# Substitutions in a minibinder against RutC

The target is the bacterial aminoacrylate peracid reductase RutC.

Target sequence: MSTDRRAISSGSKFEKLAGYSRALVDGEWVFVSGTAGHNPDGSISFDPEEQTRQSLRTIARALEEGGASLADIVRLNVYVADRADVMTVSKVLGETFSDPRPTNTTIICGFPVEEIKVEIEVTARKRGQ

Starting binder sequence: ERYFAFFFDEAGVLKPYEVLEREDLGDNRRLLILRDREGREADAVVPIDNADPAEPLSLRPRN

Co-folded model of the target and the binder:
Amino acid sequence: MSTDRRAISSGSKFEKLAGYSRALVDGEWVFVSGTAGHNPDGSISFDPEEQTRQSLRTIARALEEGGASLADIVRLNVYVADRADVMTVSKVLGETFSDPRPTNTTIICGFPVEEIKVEIEVTARKRGQ
Amino acid sequence: ERYFAFFFDEAGVLKPYEVLEREDLGDNRRLLILRDREGREADAVVPIDNADPAEPLSLRPRN
């Protein structure tokens, strides 16, 4: 059995309760759970642009703990509460990712809590040295 | 830029607060000066790295 699968925890009680990890390293792959735009202190901006930027900062931190970076992302899943915010979210993604850009699916959906306007899930593949 | 915090009340219901001010307290703690939907002010102390956003270290009305 391989021993190179490693979980990265946010410290949240909900990881055990709901059976998930902040991120999971499996060989060269790093999977980061859906990440909303909460600041480290738990507050959240009203502005979907800032929620997008903070989500990416939180994702970048989790990737770093897994030995990866935003440049290693190959797949984005983007969840947006209001279709009016899609272009705002997309502009931030365009500023963040350059060629070759990750693949992307963006949908409109409801969230379990009302403050979330955007949530981003990523898959990254660490490149060799 | 408007920021909000959502904290559980005693019944387990998330209640929104607008964050009016932040003040670092040291020891990985931050004070949030808050206003609820009824305009009442409150203080919350949160960890600077708050893994469970809805659970402050303390939440007290200001008056």

All structures and binding outcomes here are computed predictions, not measurements.

## V46K/N50R

What does V46K/N50R, in strand 4 and the following loop, do to the starting design?

Predicted affinity decreases sharply. Binder Val46 originally grazes target Asp41, while binder Asn50 hydrogen-bonds to the backbone of target Pro40 and Asp41. The variant cannot be placed reliably. Long, positive side chains may fit poorly here despite the nearby negative charge. The starting design remains the parent, the best design so far, on which each trial builds.

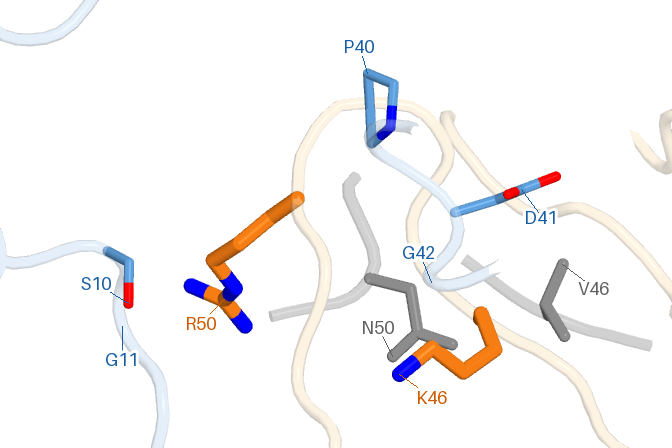
V46K/N50R near target Pro40 and Asp41, with old side chains gray, new ones orange and target residues blue. Only one of the repeated predictions is pictured each time, with dashes for its possible hydrogen bonds; the discussion ignores those that don't recur across predictions.

## F6V/E55Y

How does F6V/E55Y, in strand 1 and a loop, compare?

It ranks better and becomes the parent. Binder Phe6 lies against target Ile44, Glu114 and Glu115, whereas the smaller valine meets target Val113. Binder position 55 trades a salt bridge with target Lys13 for packing against Lys13 and Phe14. An aromatic ring plausibly suits that patch, but neither substitution can be credited alone.

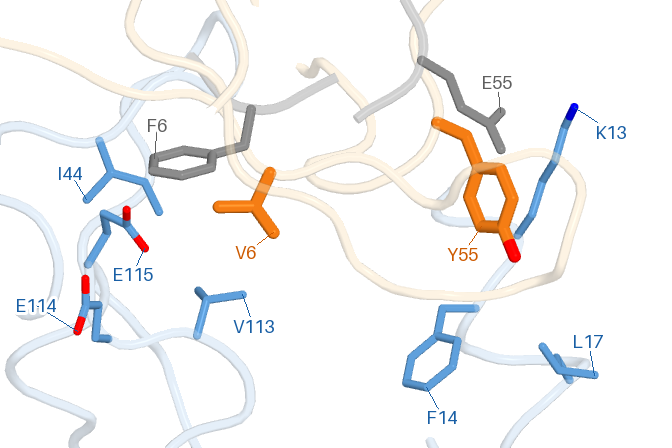
F6V/E55Y with target Lys13, Phe14, Ile44 and Val113.

## A54S

Does the loop substitution A54S matter?

Yes, the predicted effect is strongly negative. Binder Ala54 has no stable contact with the target, yet serine leaves the binding mode uncertain. The contacts do not explain this.

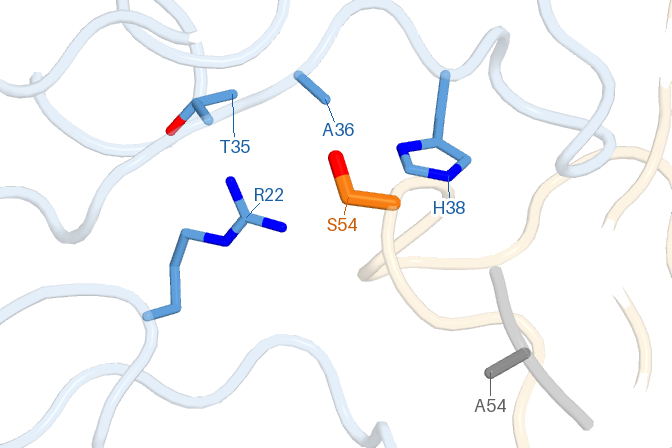
A54S overlaid on the parent's pose, near target Ala36 and His38.

## F4I

What follows from F4I in strand 1?

The variant is far inferior by the score. Binder Phe4 nestles among target Ile44, Ser45, Phe46, Glu115 and Ile116. Isoleucine keeps the backbone hydrogen bond to Ile44 but packs against only Phe46 and Glu115, suggesting that the broad ring fills this site more fully.

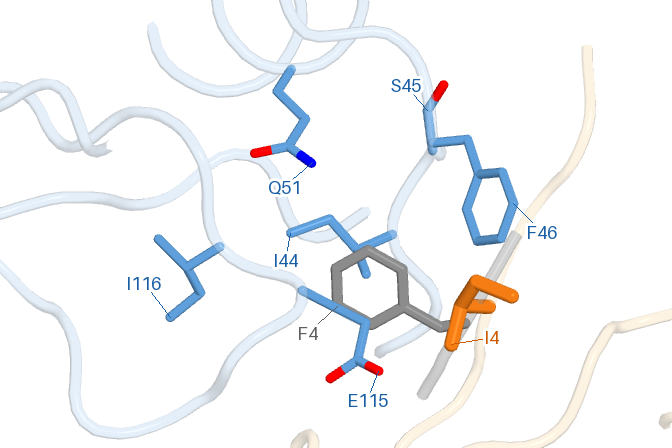
F4I among target Ile44, Phe46, Glu115 and Ile116.

## F4N

How does F4N fare at the same position?

It ranks much worse, and no dependable complex emerges. Small, polar asparagine probably cannot replace the ring's packing against target Ile44 and Phe46.

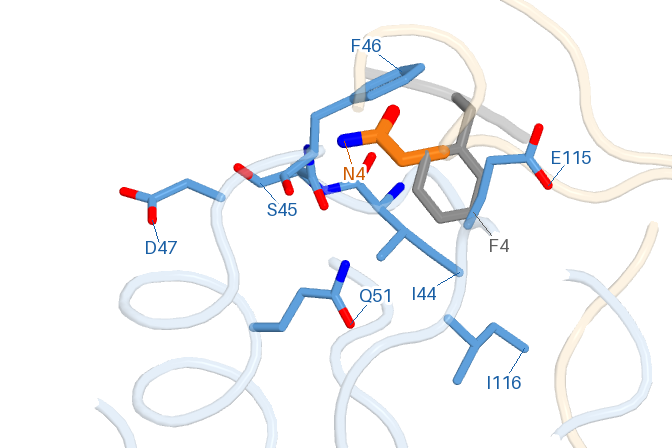
F4N overlaid on the parent's pose, beside target Ile44 and Phe46.

## F4I/D49K

What happens when F4I is paired with the loop substitution D49K?

The pair is predicted to be very damaging. Binder Asp49 forms a salt bridge with target Arg61, which lysine would be expected to repel. Unlike F4I alone, this variant has no reliable placement, hinting that the charge reversal adds harm.

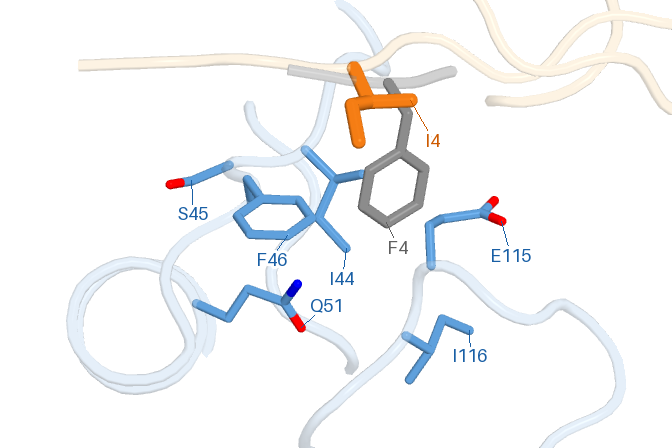
F4I, one substitution of the pair, near target Ile44 and Phe46.

## R2L/D49F

What comes of R2L/D49F, which makes two charged positions hydrophobic?

Predicted affinity decreases greatly. In the parent, Arg2 of strand 1 touches target Phe46 and shares a backbone hydrogen bond with it. The variant's binding mode is unresolved. Removing the binder's salt bridge to target Arg61 may contribute, though the two effects cannot be separated.

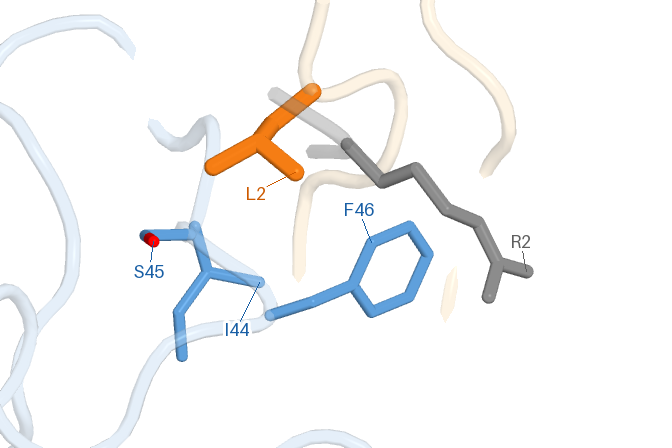
R2L beside target Ser45 and Phe46.

## R37Q

How does the loop substitution R37Q rank?

It ranks far worse than the parent. Binder Arg37 forms salt bridges with target Glu114 and Glu115. Neutral glutamine cannot offer that charge pairing, which may be why the variant finds no convincing position on the target.

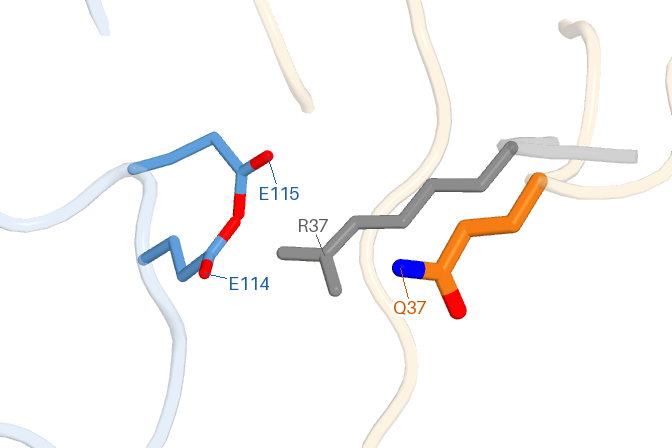
R37Q with target Glu114 and Glu115.

## L14A/Y55R

What is the effect of L14A/Y55R, in strand 2 and a loop?

The predicted effect is large and negative. Binder Leu14 rests on target Pro112, while alanine only brushes target Val113. Arginine at binder position 55 loses the packing against target Lys13 and Phe14, perhaps repelled by the lysine. Either loss could matter.

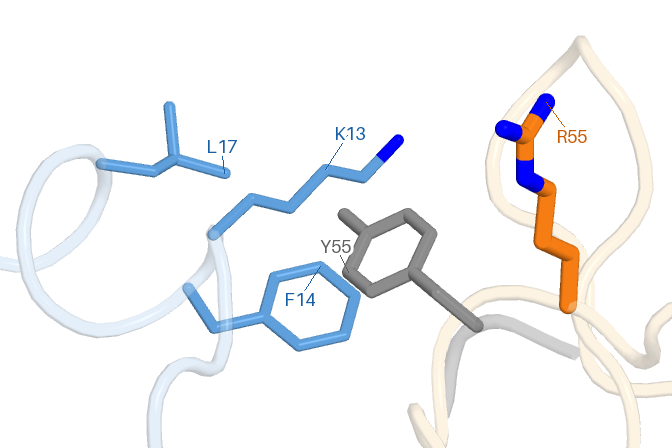
Y55R near target Lys13 and Phe14.

## L59F

Does L59F, in strand 5, matter?

Yes, predicted affinity increases greatly, and this variant becomes the parent. Neither leucine nor phenylalanine makes lasting contact with the target, and binder Phe4 even loses its packing against target Ile44. The contacts do not explain the gain; better packing within the binder is one possibility.

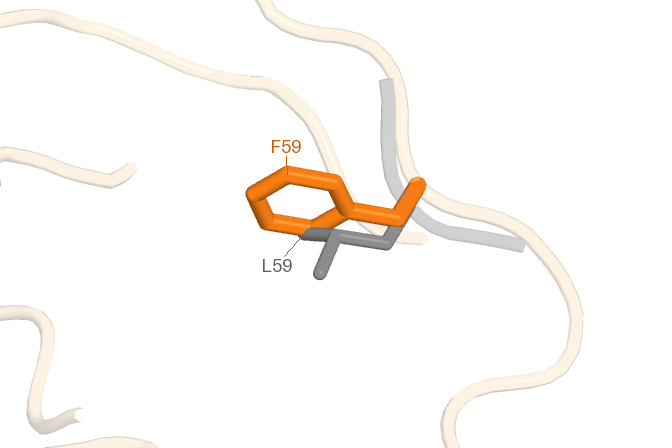
L59F, with no target residue close enough to draw.

## N50M/D52W

How does the loop pair N50M/D52W fare?

It is far inferior by the score. Binder Asn50 hydrogen-bonds to target Pro40 and Arg61, and binder Asp52 to target Ser12 and the Lys13 backbone. Bulkier, largely nonpolar replacements probably disrupt this network, and no trustworthy complex is modelled.

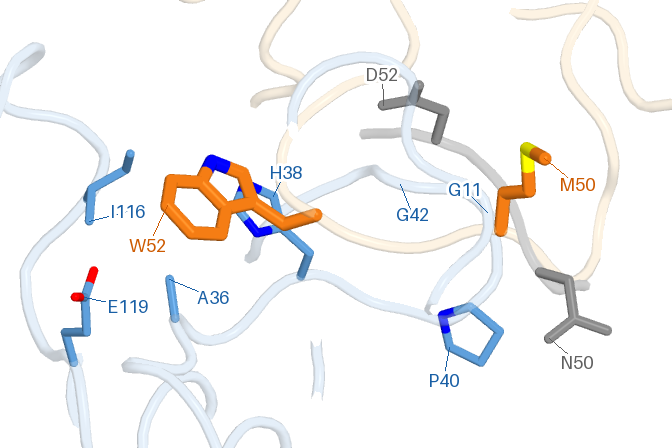
N50M/D52W overlaid on the parent's pose, near target Gly11, His38 and Pro40.

## N50M

What does N50M do alone?

It is predicted to be highly damaging, again leaving the binder's placement uncertain. Methionine could in principle keep the backbone bond to target Pro40, but it lacks the amide that presumably engages target Arg61. Asparagine may also support the loop's shape.

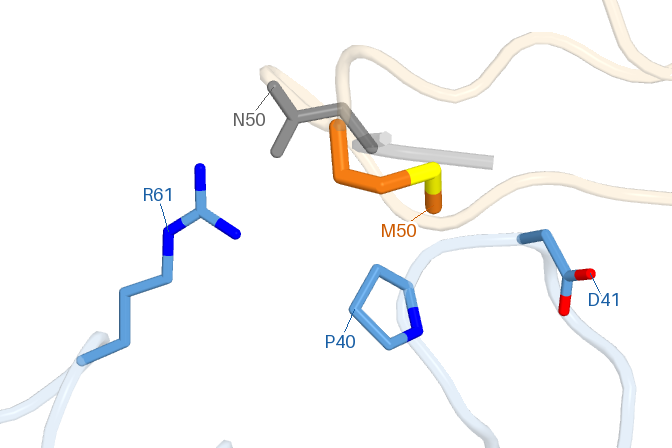
N50M overlaid on the parent's pose, with target Pro40, Asp41 and Arg61.

## L32N/D52L

Where does L32N/D52L, in strand 3 and a loop, rank?

It ranks much worse, with no clear binding mode. Binder Leu32 only skims target Asp41, so asparagine there may act through the binder's fold. Leucine at binder position 52 cannot make the side-chain hydrogen bonds that aspartate offers target Ser12 and Lys13. Either substitution could be responsible.

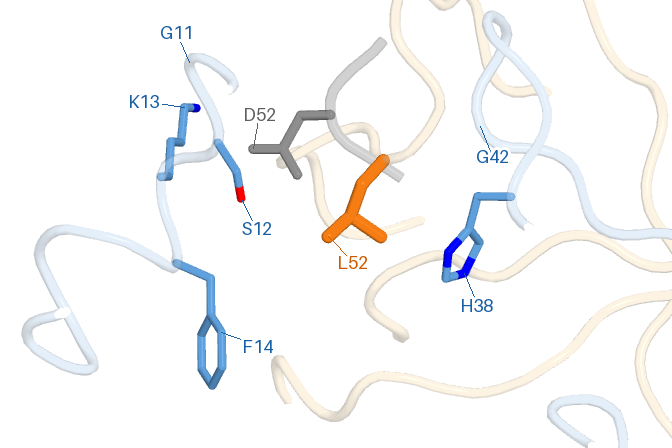
D52L overlaid on the parent's pose, beside target Ser12 and Lys13.

## F4I with Phe59 present

What does F4I do now that the parent carries L59F?

Predicted affinity again decreases steeply. The backbone bond to target Ile44 survives, but packing against target Phe46 disappears. Binder Phe8 and Leu14 also lose their respective contacts with target Phe14 and Pro112, so the ring may help seat the wider interface.

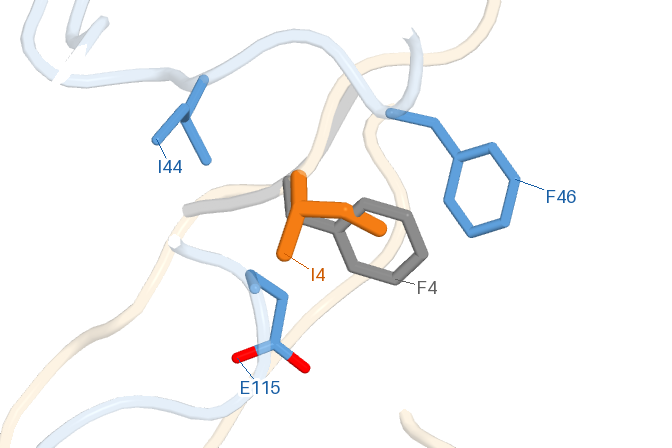
F4I with target Ile44, Phe46 and Glu115.

## F4Y/D52S

What results from F4Y/D52S, which introduces two hydroxyl groups?

The predicted effect is strongly negative, and the complex cannot be modelled with confidence. Tyrosine's hydroxyl may crowd the site by target Phe46 and Glu115, or serine may fall short of target Ser12 and Lys13. This trial does not distinguish the two.

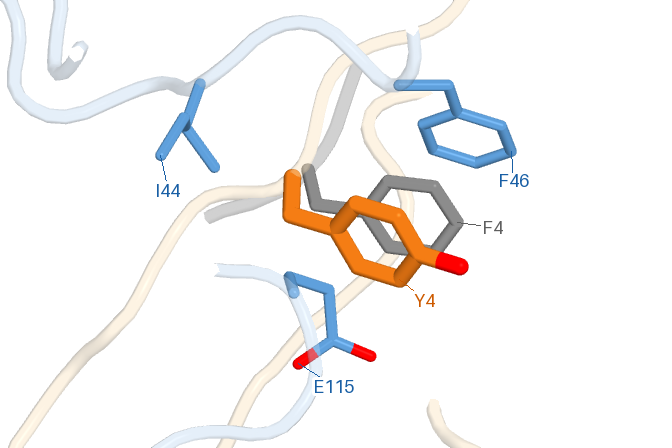
F4Y beside target Ile44, Phe46 and Glu115.

## F8Q

How does F8Q, in strand 1, compare with the parent?

By the score, it is markedly inferior. Binder Phe8 lies against target Phe14, whereas glutamine holds no persistent contact, and binder Leu14 loses target Pro112 as well. The pairing of aromatic rings appears valuable.

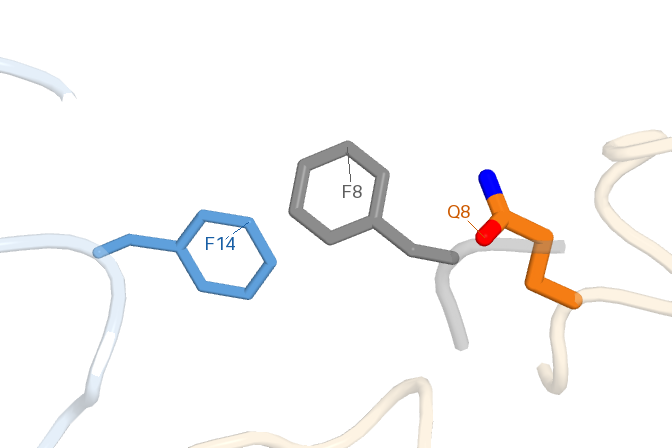
F8Q next to target Phe14.

## F4D/P47D

What happens with F4D/P47D, in strands 1 and 4?

The variant ranks far worse and has no reliable bound arrangement. Aspartate at binder position 4 replaces a ring with a negative charge near target Glu115, a likely repulsion. Binder Pro47 only grazes target Pro40 and Asp41, but its replacement could contribute too.

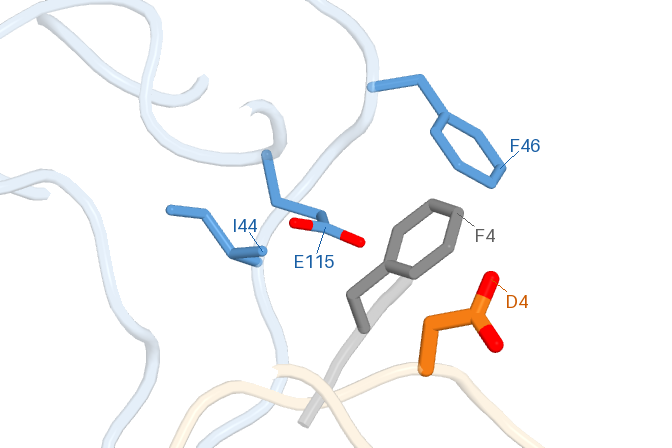
F4D near target Phe46 and Glu115.

## L14G/Y55F

How does L14G/Y55F, in strand 2 and a loop, fare?

The pair is predicted to be severely damaging. Binder Phe55 keeps the contact with target Lys13 and adds target Phe14, but glycine at binder position 14 loses target Pro112. That loss, or glycine's flexibility in a strand, seems the likelier cause, though neither substitution is tested alone.

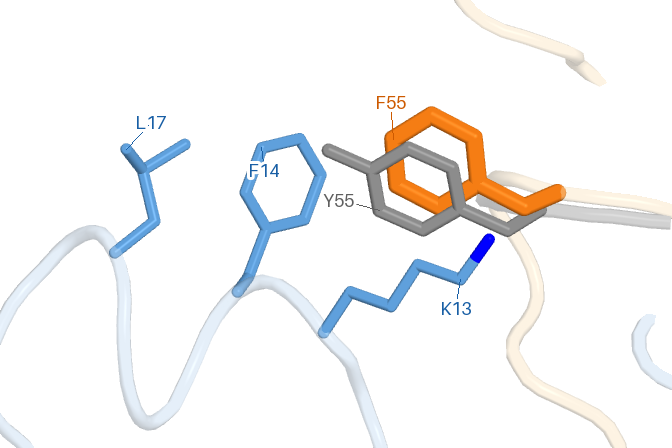
Y55F with target Lys13, Phe14 and Leu17.

## What the predictions favor

The best design carries F6V/E55Y/L59F. It ranks far better than the start, and its interface is predicted with confidence.

Final sequence: ERYFAVFFDEAGVLKPYEVLEREDLGDNRRLLILRDREGREADAVVPIDNADPAYPLSFRPRN

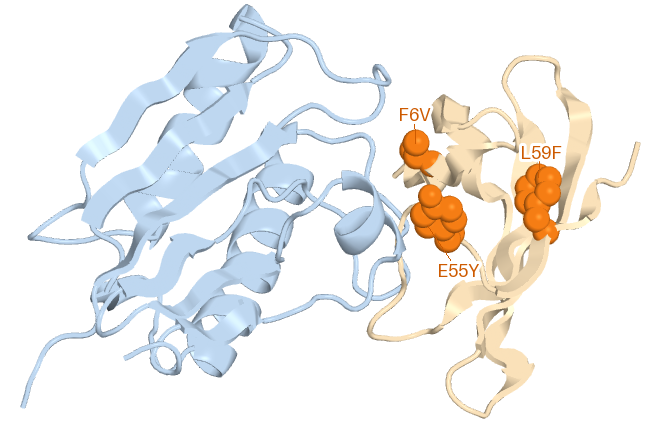
The final complex, with the target pale blue, the binder pale orange and side chains that differ from the start as orange spheres.

The predictions favor a binder whose first strand pairs, through the backbone of Arg2 and Phe4, with target Phe46 and Ile44. Phenylalanine is preferred at binder position 4, and at position 8 against target Phe14. Paired substitutions suggest, less firmly, binder Leu14 against target Pro112, binder Val6 against target Val113, and an aromatic residue at binder position 55 beside target Lys13. Binder Phe59 is predicted to be advantageous without stable target contact.

Around this packing, the favored design matches charges: binder Arg22 and Arg30 with target Asp41, binder Arg37 with target Glu115, and binder Asp49 with target Arg61. The binder's short, polar Asn50 and Asp52 supply hydrogen bonds. The predictions argue against shrinking the nonpolar side chains at binder positions 4, 8 and 14, neutralizing binder Arg37, putting bulky residues at binder positions 49, 50 and 52, or exchanging binder Ala54 for serine.